The target was a Brix domain-containing protein from Nosematidae.

Target sequence: MTVLILSSRGSSSQTRYLIKDICKFIKCEEESKYDIKQNIRALVDLVDLHKCESIIYFETTKRNERVWFGLRHGISIKFNVLNLYTMKNLKFAVNCFKDCGHVLMFSGDFDKIDFLVSIKKVFTEVFKSNEIKDRALCFYWLDDKIWIRNYVIDGNDMKEIGPRLVLEVDKILENCFSGSVLYSKKVEDARNKYQESINHKL

Starting nanobody, numbered sequentially along its chain: EVQLLESGGGEVQPGGSLRLSCAASGFTVSTNIMHWYRQAPGKQREWVSTIYDDGSTYYAESVKGRFTISRDNAKNTLYLQMSSLRAEDTAVYYCARYEFDRKPEAVWGQGTLVTVKP

In silico complex, binder last:
């Protein structure tokens, strides 16, 4: 499985270091920076050109960091990047730099909440490993955010290694950068505010 | 409560076949990433095969082409079909699920012994 990975023009150095970190533990095709003013649907042509099956696209605008995960023949997800730490930032050992197999682990909400079930499918396709050794890539749902952490499994213990990422779901599209909106945080937040106003009326 | 119960081990001749079963309770096999491991006497437990929740399957190089991981969603059961068995396949076989509550943990079954006669 090969993942196309790239960033927009103006991406931060932290984003570029994170891309390098990710390519150390999954099989990536790295592409040149994308002009954010172009139609985002053109990224599908790049996925096809590189014969990849999925894509990670970091989009940076005026210090706002976003990332898209997309399946060529499946859904795509836009996230806000709330926090990221690279191997350089965290000064972890270089264990992540070996081509090591990792197990994927998801907190229980990824089996219970519909949009998280969909996200789990995308993350599994993007991050699955052909081989499993003593590494874990873990996905938490906490405080309405997705926390991504890397660990070395040592018996029954875990020791965190980098990188780290904290994501907020923005929206889910039916297709790779196109199609109907299957989930929108804006719409979900508006619905929750309306229900709270109803619950406070006596 | 999460439980895994392996069965189907036994003694077999070289070149023979055997199917291992892992009955799961407390969670749904089809929505979880499931694994087979094995441990030969005096050796560390080693990974054998994985089936992802999307149905894709992966195998250790030593068993590729000879072993097939599968599941039966109606029975909530994981399988390992072993063929062309060799003496070096002699081990206790474990099914496993990783869970993440406070920390990464493996949930193991009790294991089932496979012995391939020399």
């Amino acid at each position: 499985m090969t993942v196309l990975i790239l960033s927009s023009r103006g991406s931060s150095s932290q984003t570029r270091y994170l891309i390098k970190d990710i390519c150390k533990f999954i099989k990536c095709e790295e592409e040149s920076k994308y002009d954010i003013k172009q139609n985002i649907r053109a990224l599908v042509d790049l996925v096809d050109l590189h014969k990849c099956e999925s894509i990670i696209y970091f989009e940076t605008t005026k210090r706002n960091e976003r990332v898209w995960f997309g399946l060529r023949h499946g859904i795509s997800i836009k996230f806000n990047v709330l926090n990221l730490y690279t191997m350089k930032n965290l000064k972890f050992a270089v264990n992540c730099f070996k081509d090591c197999g990792h197990v994927l682990m998801f907190s229980g909400d990824f089996d219970k909440i519909d949009f998280l079930v969909s996200i789990k499918k995308v993350f599994t396709e993007v991050f699955k490993s052909n081989e499993i050794k003593d590494r874990a890539l873990c996905f938490y749902w906490l405080d309405d955010k997705i926390w991504i952490r890397n660990y070395v499994i040592d018996g029954n213990d875990m020791k965190e290694i980098g990188p780290r990422l904290v994501l907020e779901v923005d929206k889910i599209l039916e297709n790779c950068f196109s199609g109907s909106v299957l989930y929108s945080k804006k719409v979900e937040d508006a619905r929750n505010k309306y229900q709270e106003s109803i619950n406070h009326k006596l | 409560e999460v439980q895994l119960l392996e069965s189907g081990g036994g003694e077999v001749q070289p070149g023979g076949s055997l199917r291992l079963s892992c009955a799961a309770s407390g969670f749904t096999v089809s929505t979880n990433i499931m694994h087979w491991y094995r441990q030969a006497p005096g050796k560390q437990r080693e990974w054998v095969s994985t089936i992802y929740d999307d149905g894709s399957t992966y195998y250790a190089e030593s068993v590729k082409g000879r072993f097939t991981i599968s599941r039966d969603n109606a029975k909530n059961t994981l399988y390992l079909q072993m063929s062309s068995l060799r003496a070096e396949d002699t081990a206790v076989y474990y099914c496993a699920r990783y869970e993440f509550d406070r920390k990464p943990e493996a949930v193991w079954g009790q294991g089932t012994l496979v012995t391939v006669k020399p």

Every structure and outcome described here was computed rather than measured.

## Step 1: D53L and Y58N

Introduced into the binder's CDR2, D53L and Y58N gave a lower predicted affinity. D53 had formed a salt bridge with target K120, and Y58 had rested against target K128 and N130. The variant could not be placed reliably, and either change could have been responsible. The starting design remained the template, the best sequence so far.

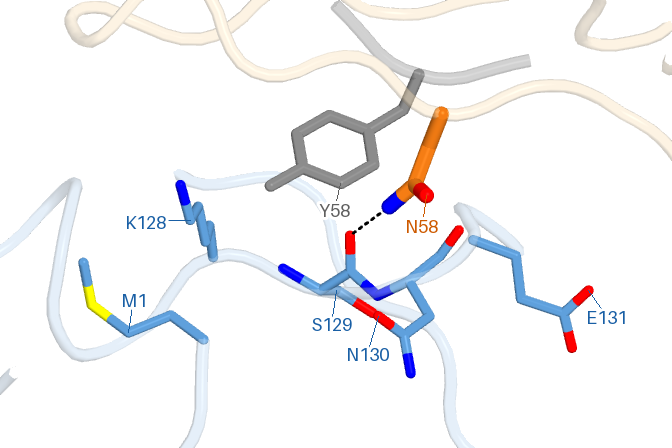
Y58N near target M1, K128, S129, N130 and E131, with the old side chain gray, the new one orange and target residues blue. Each close-up shows one of several predicted models, with close polar atoms joined by dashes; some don't hold up in repeat predictions, and the text doesn't count them.

## Step 2: Y58L and Y98F

With Y58L and Y98F in place, the target was predicted to be engaged less well than by the template. L58 kept target N130 but exchanged K128 for I132. In CDR3, F98 retained target V103 and M105 and added I153 and M158. A wider set of contacts therefore did not guarantee a better result.

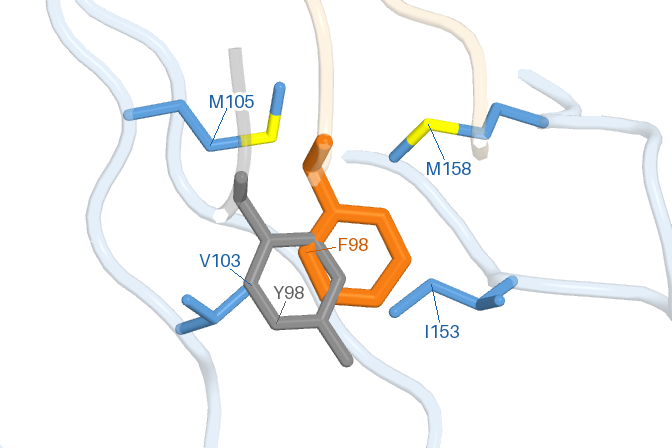
Y98F with target V103, M105, I153 and M158.

## Step 3: I33F

Once I33F was in the sequence, computed affinity was lower. I33, in CDR1, had leaned on target L104. Phenylalanine offered a larger hydrophobic surface, but no dependable arrangement of the complex emerged to explain the loss.

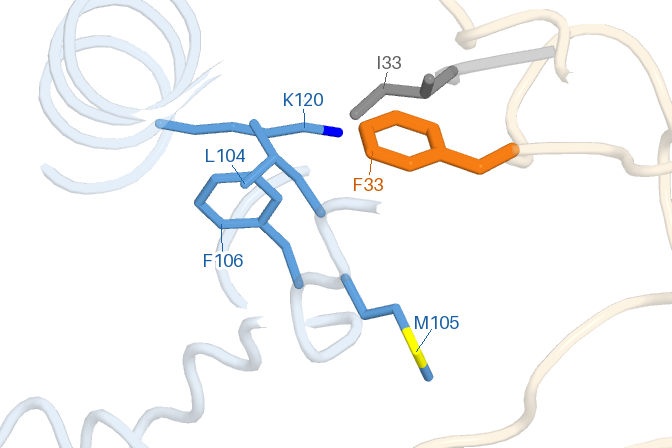
I33F with target L104, M105, F106 and K120.

## Step 4: Y52Q

Y52Q was tried, and modelled binding dropped sharply. This CDR2 tyrosine had lain against target L104, T124 and K128 while hydrogen bonding to the S129 backbone. The variant's placement was uncertain, but glutamine probably could not replace the ring's broad packing surface.

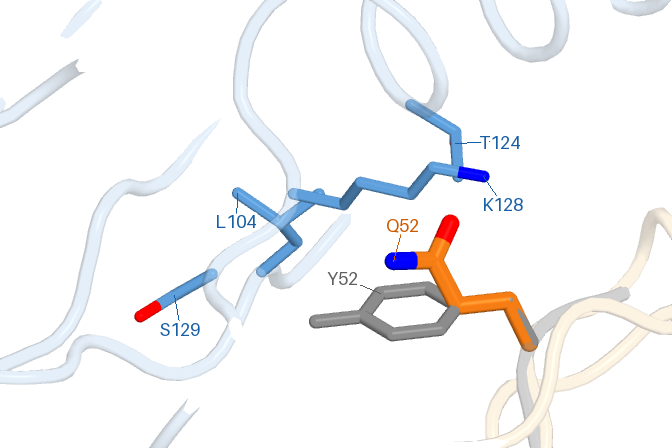
Y52Q overlaid on the template, with target L104, T124, K128 and S129.

## Step 5: I33F and E105R

Introduced together, I33F and E105R improved predicted affinity, and this variant became the template. Where I33 had reached only target L104, F33 also met F106, K120 and T124. In CDR3, E105 had lacked a stable contact, and R105 merely grazed target M158.

Since I33F alone had been unfavorable, its effect apparently depended on binder position 105. The charge reversal may have helped the binder settle, although the contacts did not show how.

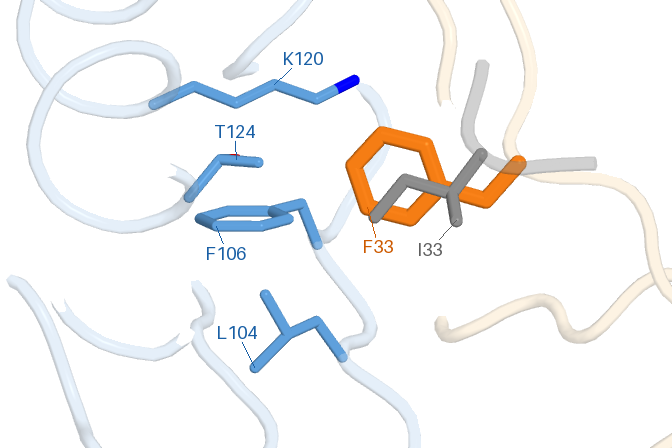
I33F with target L104, F106, K120 and T124.

## Step 6: T31I

With T31I in place, the target was engaged about as well as by the template, according to the prediction. This CDR1 position skimmed target K120 before, and D111 and K120 afterward, probably too lightly to matter. The change was not kept.

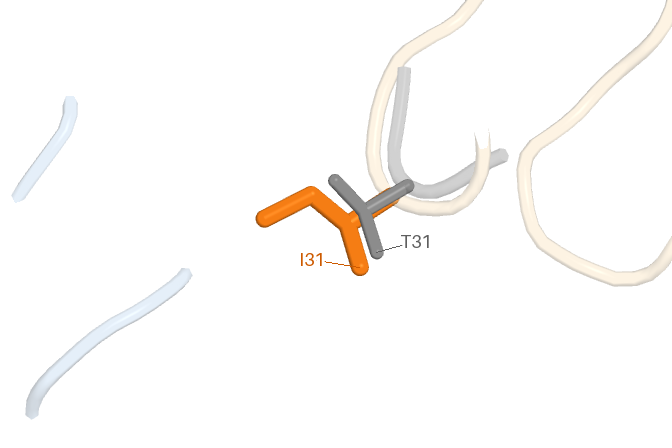
T31I, with no target residue near enough to draw.

## Step 7: Y58N and F100V

Once Y58N and F100V were in the sequence, expected affinity was higher, and both were carried forward. N58 gave up tyrosine's packing against target K128 but hydrogen bonded to the backbone of S129 and N130, a natural role for a small amide beside a loop. In CDR3, V100 kept target M105, S107, C138 and Y140, trading F139 for F106. Binder D54 lost its salt bridge to target K128, yet the pair still came out ahead. Neither change could be credited separately.

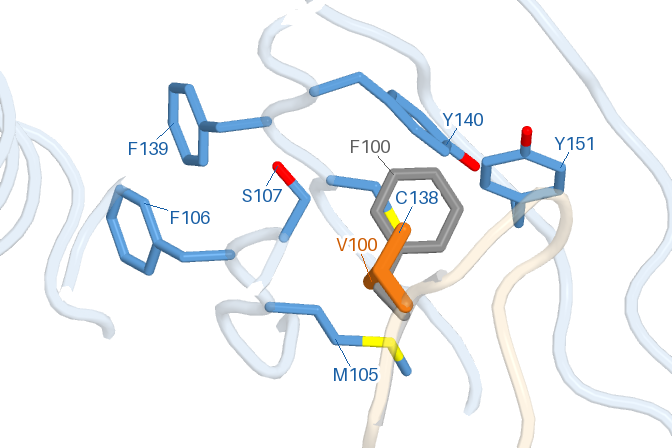
F100V with target M105, F106, S107, C138, F139, Y140 and Y151.

## Step 8: D53I and P104R

D53I and P104R were tried, and modelled binding fell steeply, leaving no trustworthy structure. Isoleucine removed the charge that had paired with target K120. Arginine put a long, charged chain where the CDR3 proline had nestled against target M105, C138, Y151 and M158. Either could plausibly have disrupted the interface.

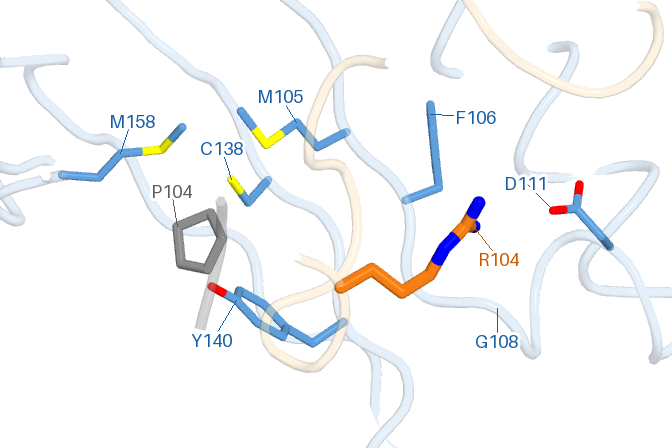
P104R overlaid on the template, with target residues including M105, C138, Y140 and M158.

## Step 9: S56G and R105K

Introduced into the binder, S56G and R105K left predicted affinity about the same, and the template stood. Glycine lost the CDR2 serine's hydrogen bond to target K128, while lysine stayed positive and brushed target M158 as arginine had. The hydrogen bond seemed dispensable, unless the changes offset each other.

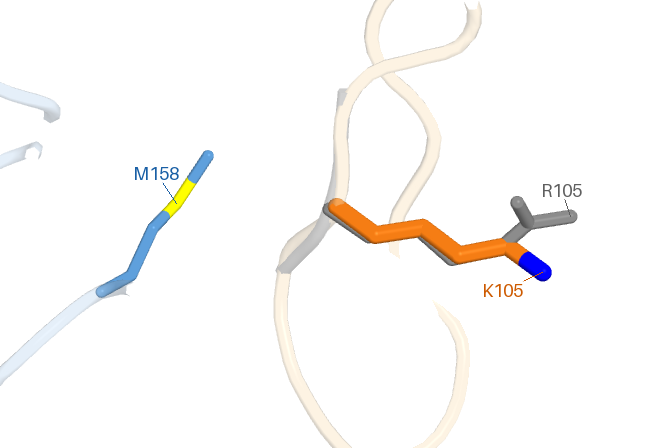
R105K with target M158.

## Step 10: S56D and V100N

With S56D and V100N in place, predicted engagement was poorer than the template's. D56 replaced the hydrogen bond to target K128 with a salt bridge, but sat near the negative E125. N100 kept most of valine's packing and hydrogen bonded to target Y140 and the backbone of M105 and F139. Meanwhile, binder F33 lost target L104. Charge repulsion, or the cost of stripping water from an amide, may have outweighed the new bonds.

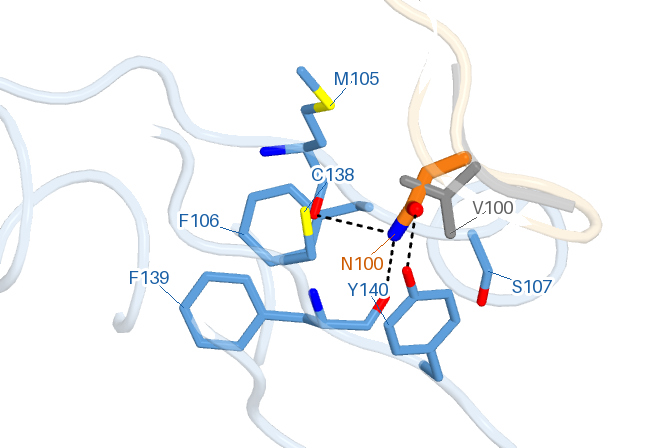
V100N with target M105, F106, S107, C138, F139 and Y140.

## Step 11: V100T

Once V100T was in the sequence, computed affinity was higher, and the change joined the template. Threonine kept valine's packing against target M105, F106 and Y140, let go of S107 and C138, and gained a hydrogen bond to Y140. It resembles valine with a hydroxyl replacing one methyl, which probably suited a largely hydrophobic patch containing a polar partner.

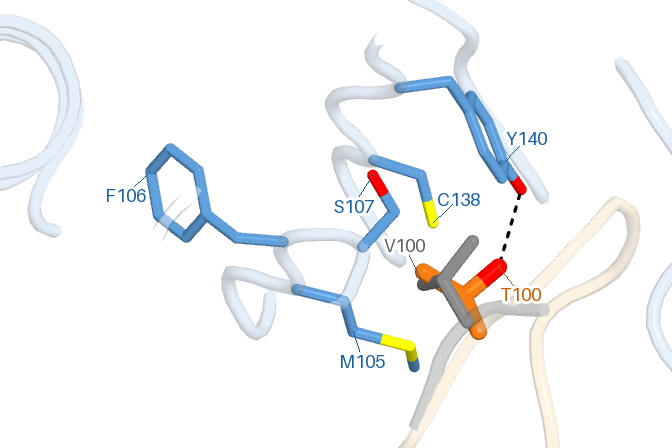
V100T with target M105, F106, S107, C138 and Y140.

## Step 12: H35T and R102N

H35T and R102N were tried, and modelled binding dropped heavily. H35 in CDR1 had only glanced against target V103 and I132, and R102 in CDR3 against target Y140. Such light contacts did not explain the loss, and the variant could not be positioned with confidence. One or both residues may have supported the binder's loop shapes.

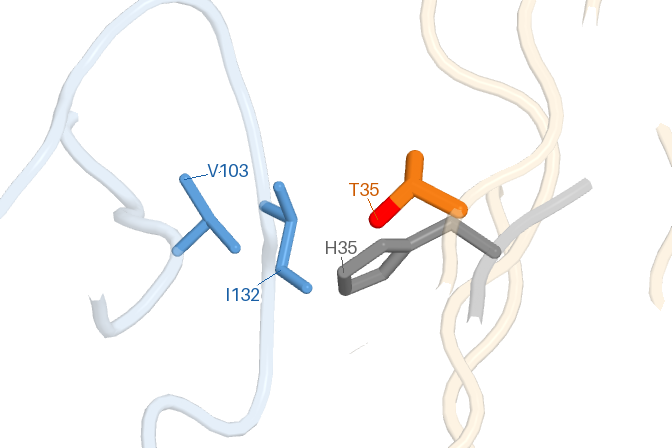
H35T with target V103 and I132.

## Step 13: F33V and E99I

Introduced as a pair, F33V and E99I severely compromised predicted affinity. F33 had spanned target L104, F106, K120 and T124, whereas V33 made no lasting contact. Position 99 in CDR3 only grazed target M105 in either form. Binder Y52 also lost target T124, and binder S56 its bond to target K128. Losing the ring was the likelier cause, though it was not tested alone.

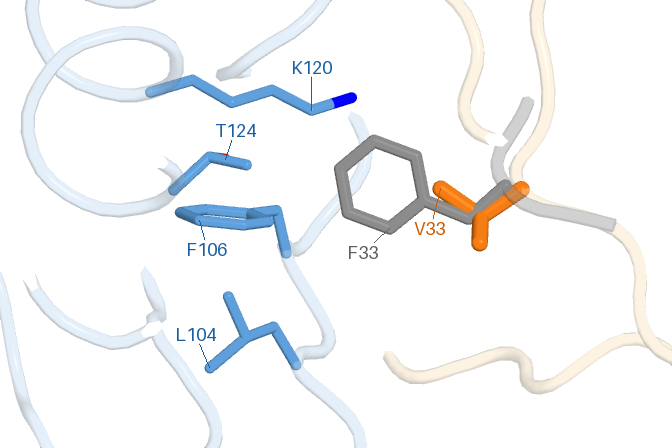
F33V with target L104, F106, K120 and T124.

## Step 14: F33W

With F33W in place, the target was predicted to be engaged far less well than by the template. Tryptophan held target L104 and T124 but lost F106 and K120. As in step 13, binder Y52 and S56 lost contacts, while binder Y98 reached target I153 and framework W108 bonded to target N156. This shared pattern suggested that too much or too little bulk at position 33 shifted the whole binder.

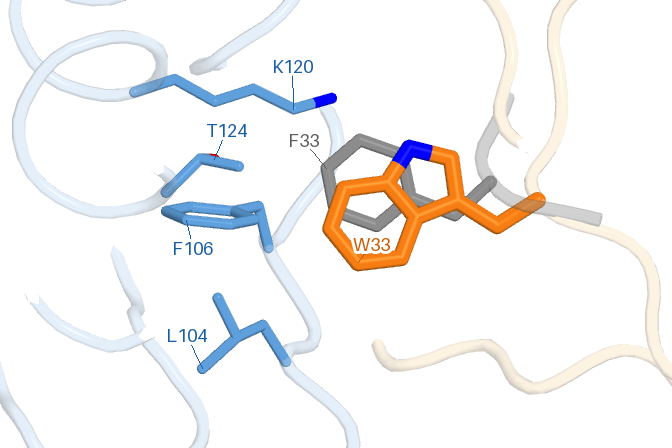
F33W with target L104, F106, K120 and T124.

## Step 15: Y98G and R105L

Once Y98G and R105L were in the sequence, expected affinity was much lower, and the binder's position became uncertain. Glycine removed a ring that had covered target V103, M105 and M158, and probably loosened CDR3. R105 had scarcely reached target M158, but step 5 cautioned against assuming its replacement was harmless.

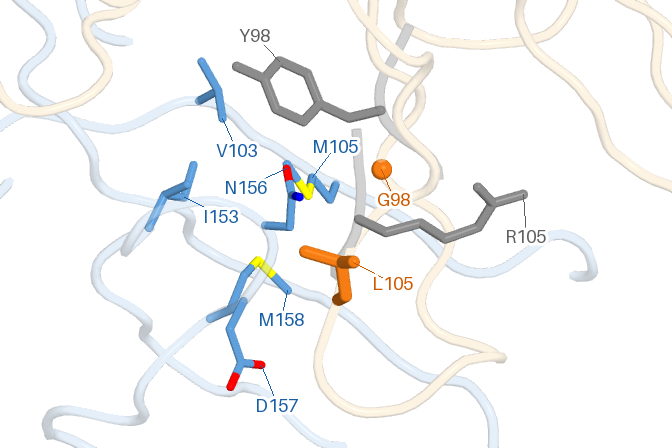
Y98G and R105L with target V103, M105, I153, N156, D157 and M158.

## Step 16: T100V and P104V

T100V and P104V were tried, and modelled binding fell far below the template's. V100 lay against target M105, F106 and S107 but lost Y140, undoing step 11. V104 met the same target residues as proline had: M105, C138, Y151 and M158. The size of the drop suggested that proline's rigidity also mattered, although P104V was not isolated.

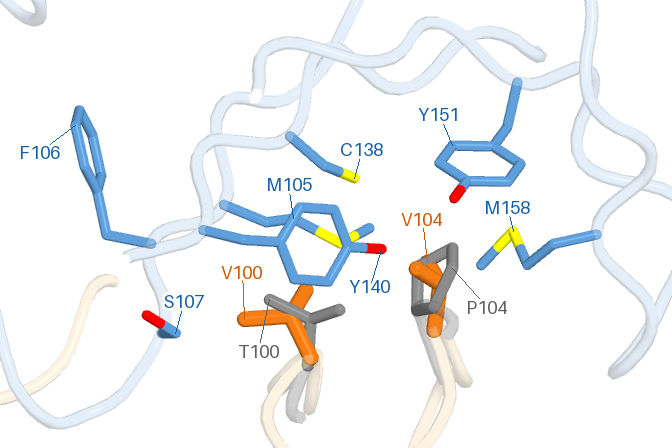
T100V and P104V with target M105, F106, S107, C138, Y140, Y151 and M158.

## The final design and the target's preferences

The best design was the template from step 11. It differed from the start by I33F, Y58N, F100T and E105R, ranked far above it in predicted binding, and had a confidently modelled interface.

Final sequence: EVQLLESGGGEVQPGGSLRLSCAASGFTVSTNFMHWYRQAPGKQREWVSTIYDDGSTNYAESVKGRFTISRDNAKNTLYLQMSSLRAEDTAVYYCARYETDRKPRAVWGQGTLVTVKP

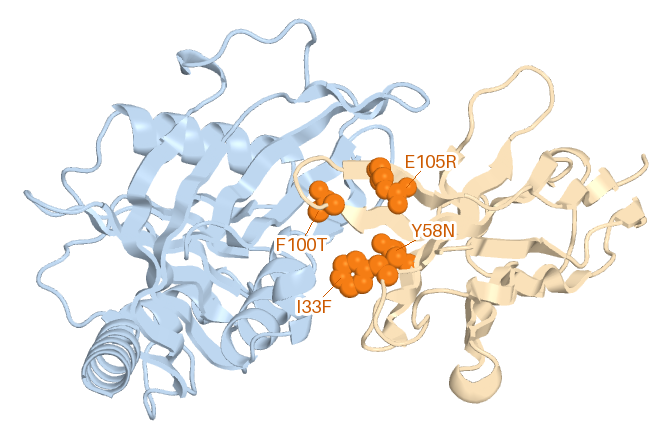
The final complex, with the target pale blue, the binder pale orange and side chains that differ from the start as orange spheres.

The predictions favored closely fitted hydrophobic packing around the target strand from V103 to F106. Binder position 33 did best as phenylalanine, given arginine or lysine at 105. In CDR3, the preferred set was an aromatic Y98, a rigid P104 and a small T100 able to hydrogen bond to target Y140. In CDR2, it was Y52's ring against target T124 and K128, an acidic D53 opposite target K120, and N58's amide beside the target's S129 and N130 backbone. Framework W47, never varied, covered target E131 and I132.

The predictions disfavored tryptophan at binder position 33 and glutamine at 52. Paired changes also argued, less directly, against shrinking F33 or Y98, making D53 hydrophobic, replacing P104, combining D56 with N100, or treating the lightly contacting H35 and R102 as free to change.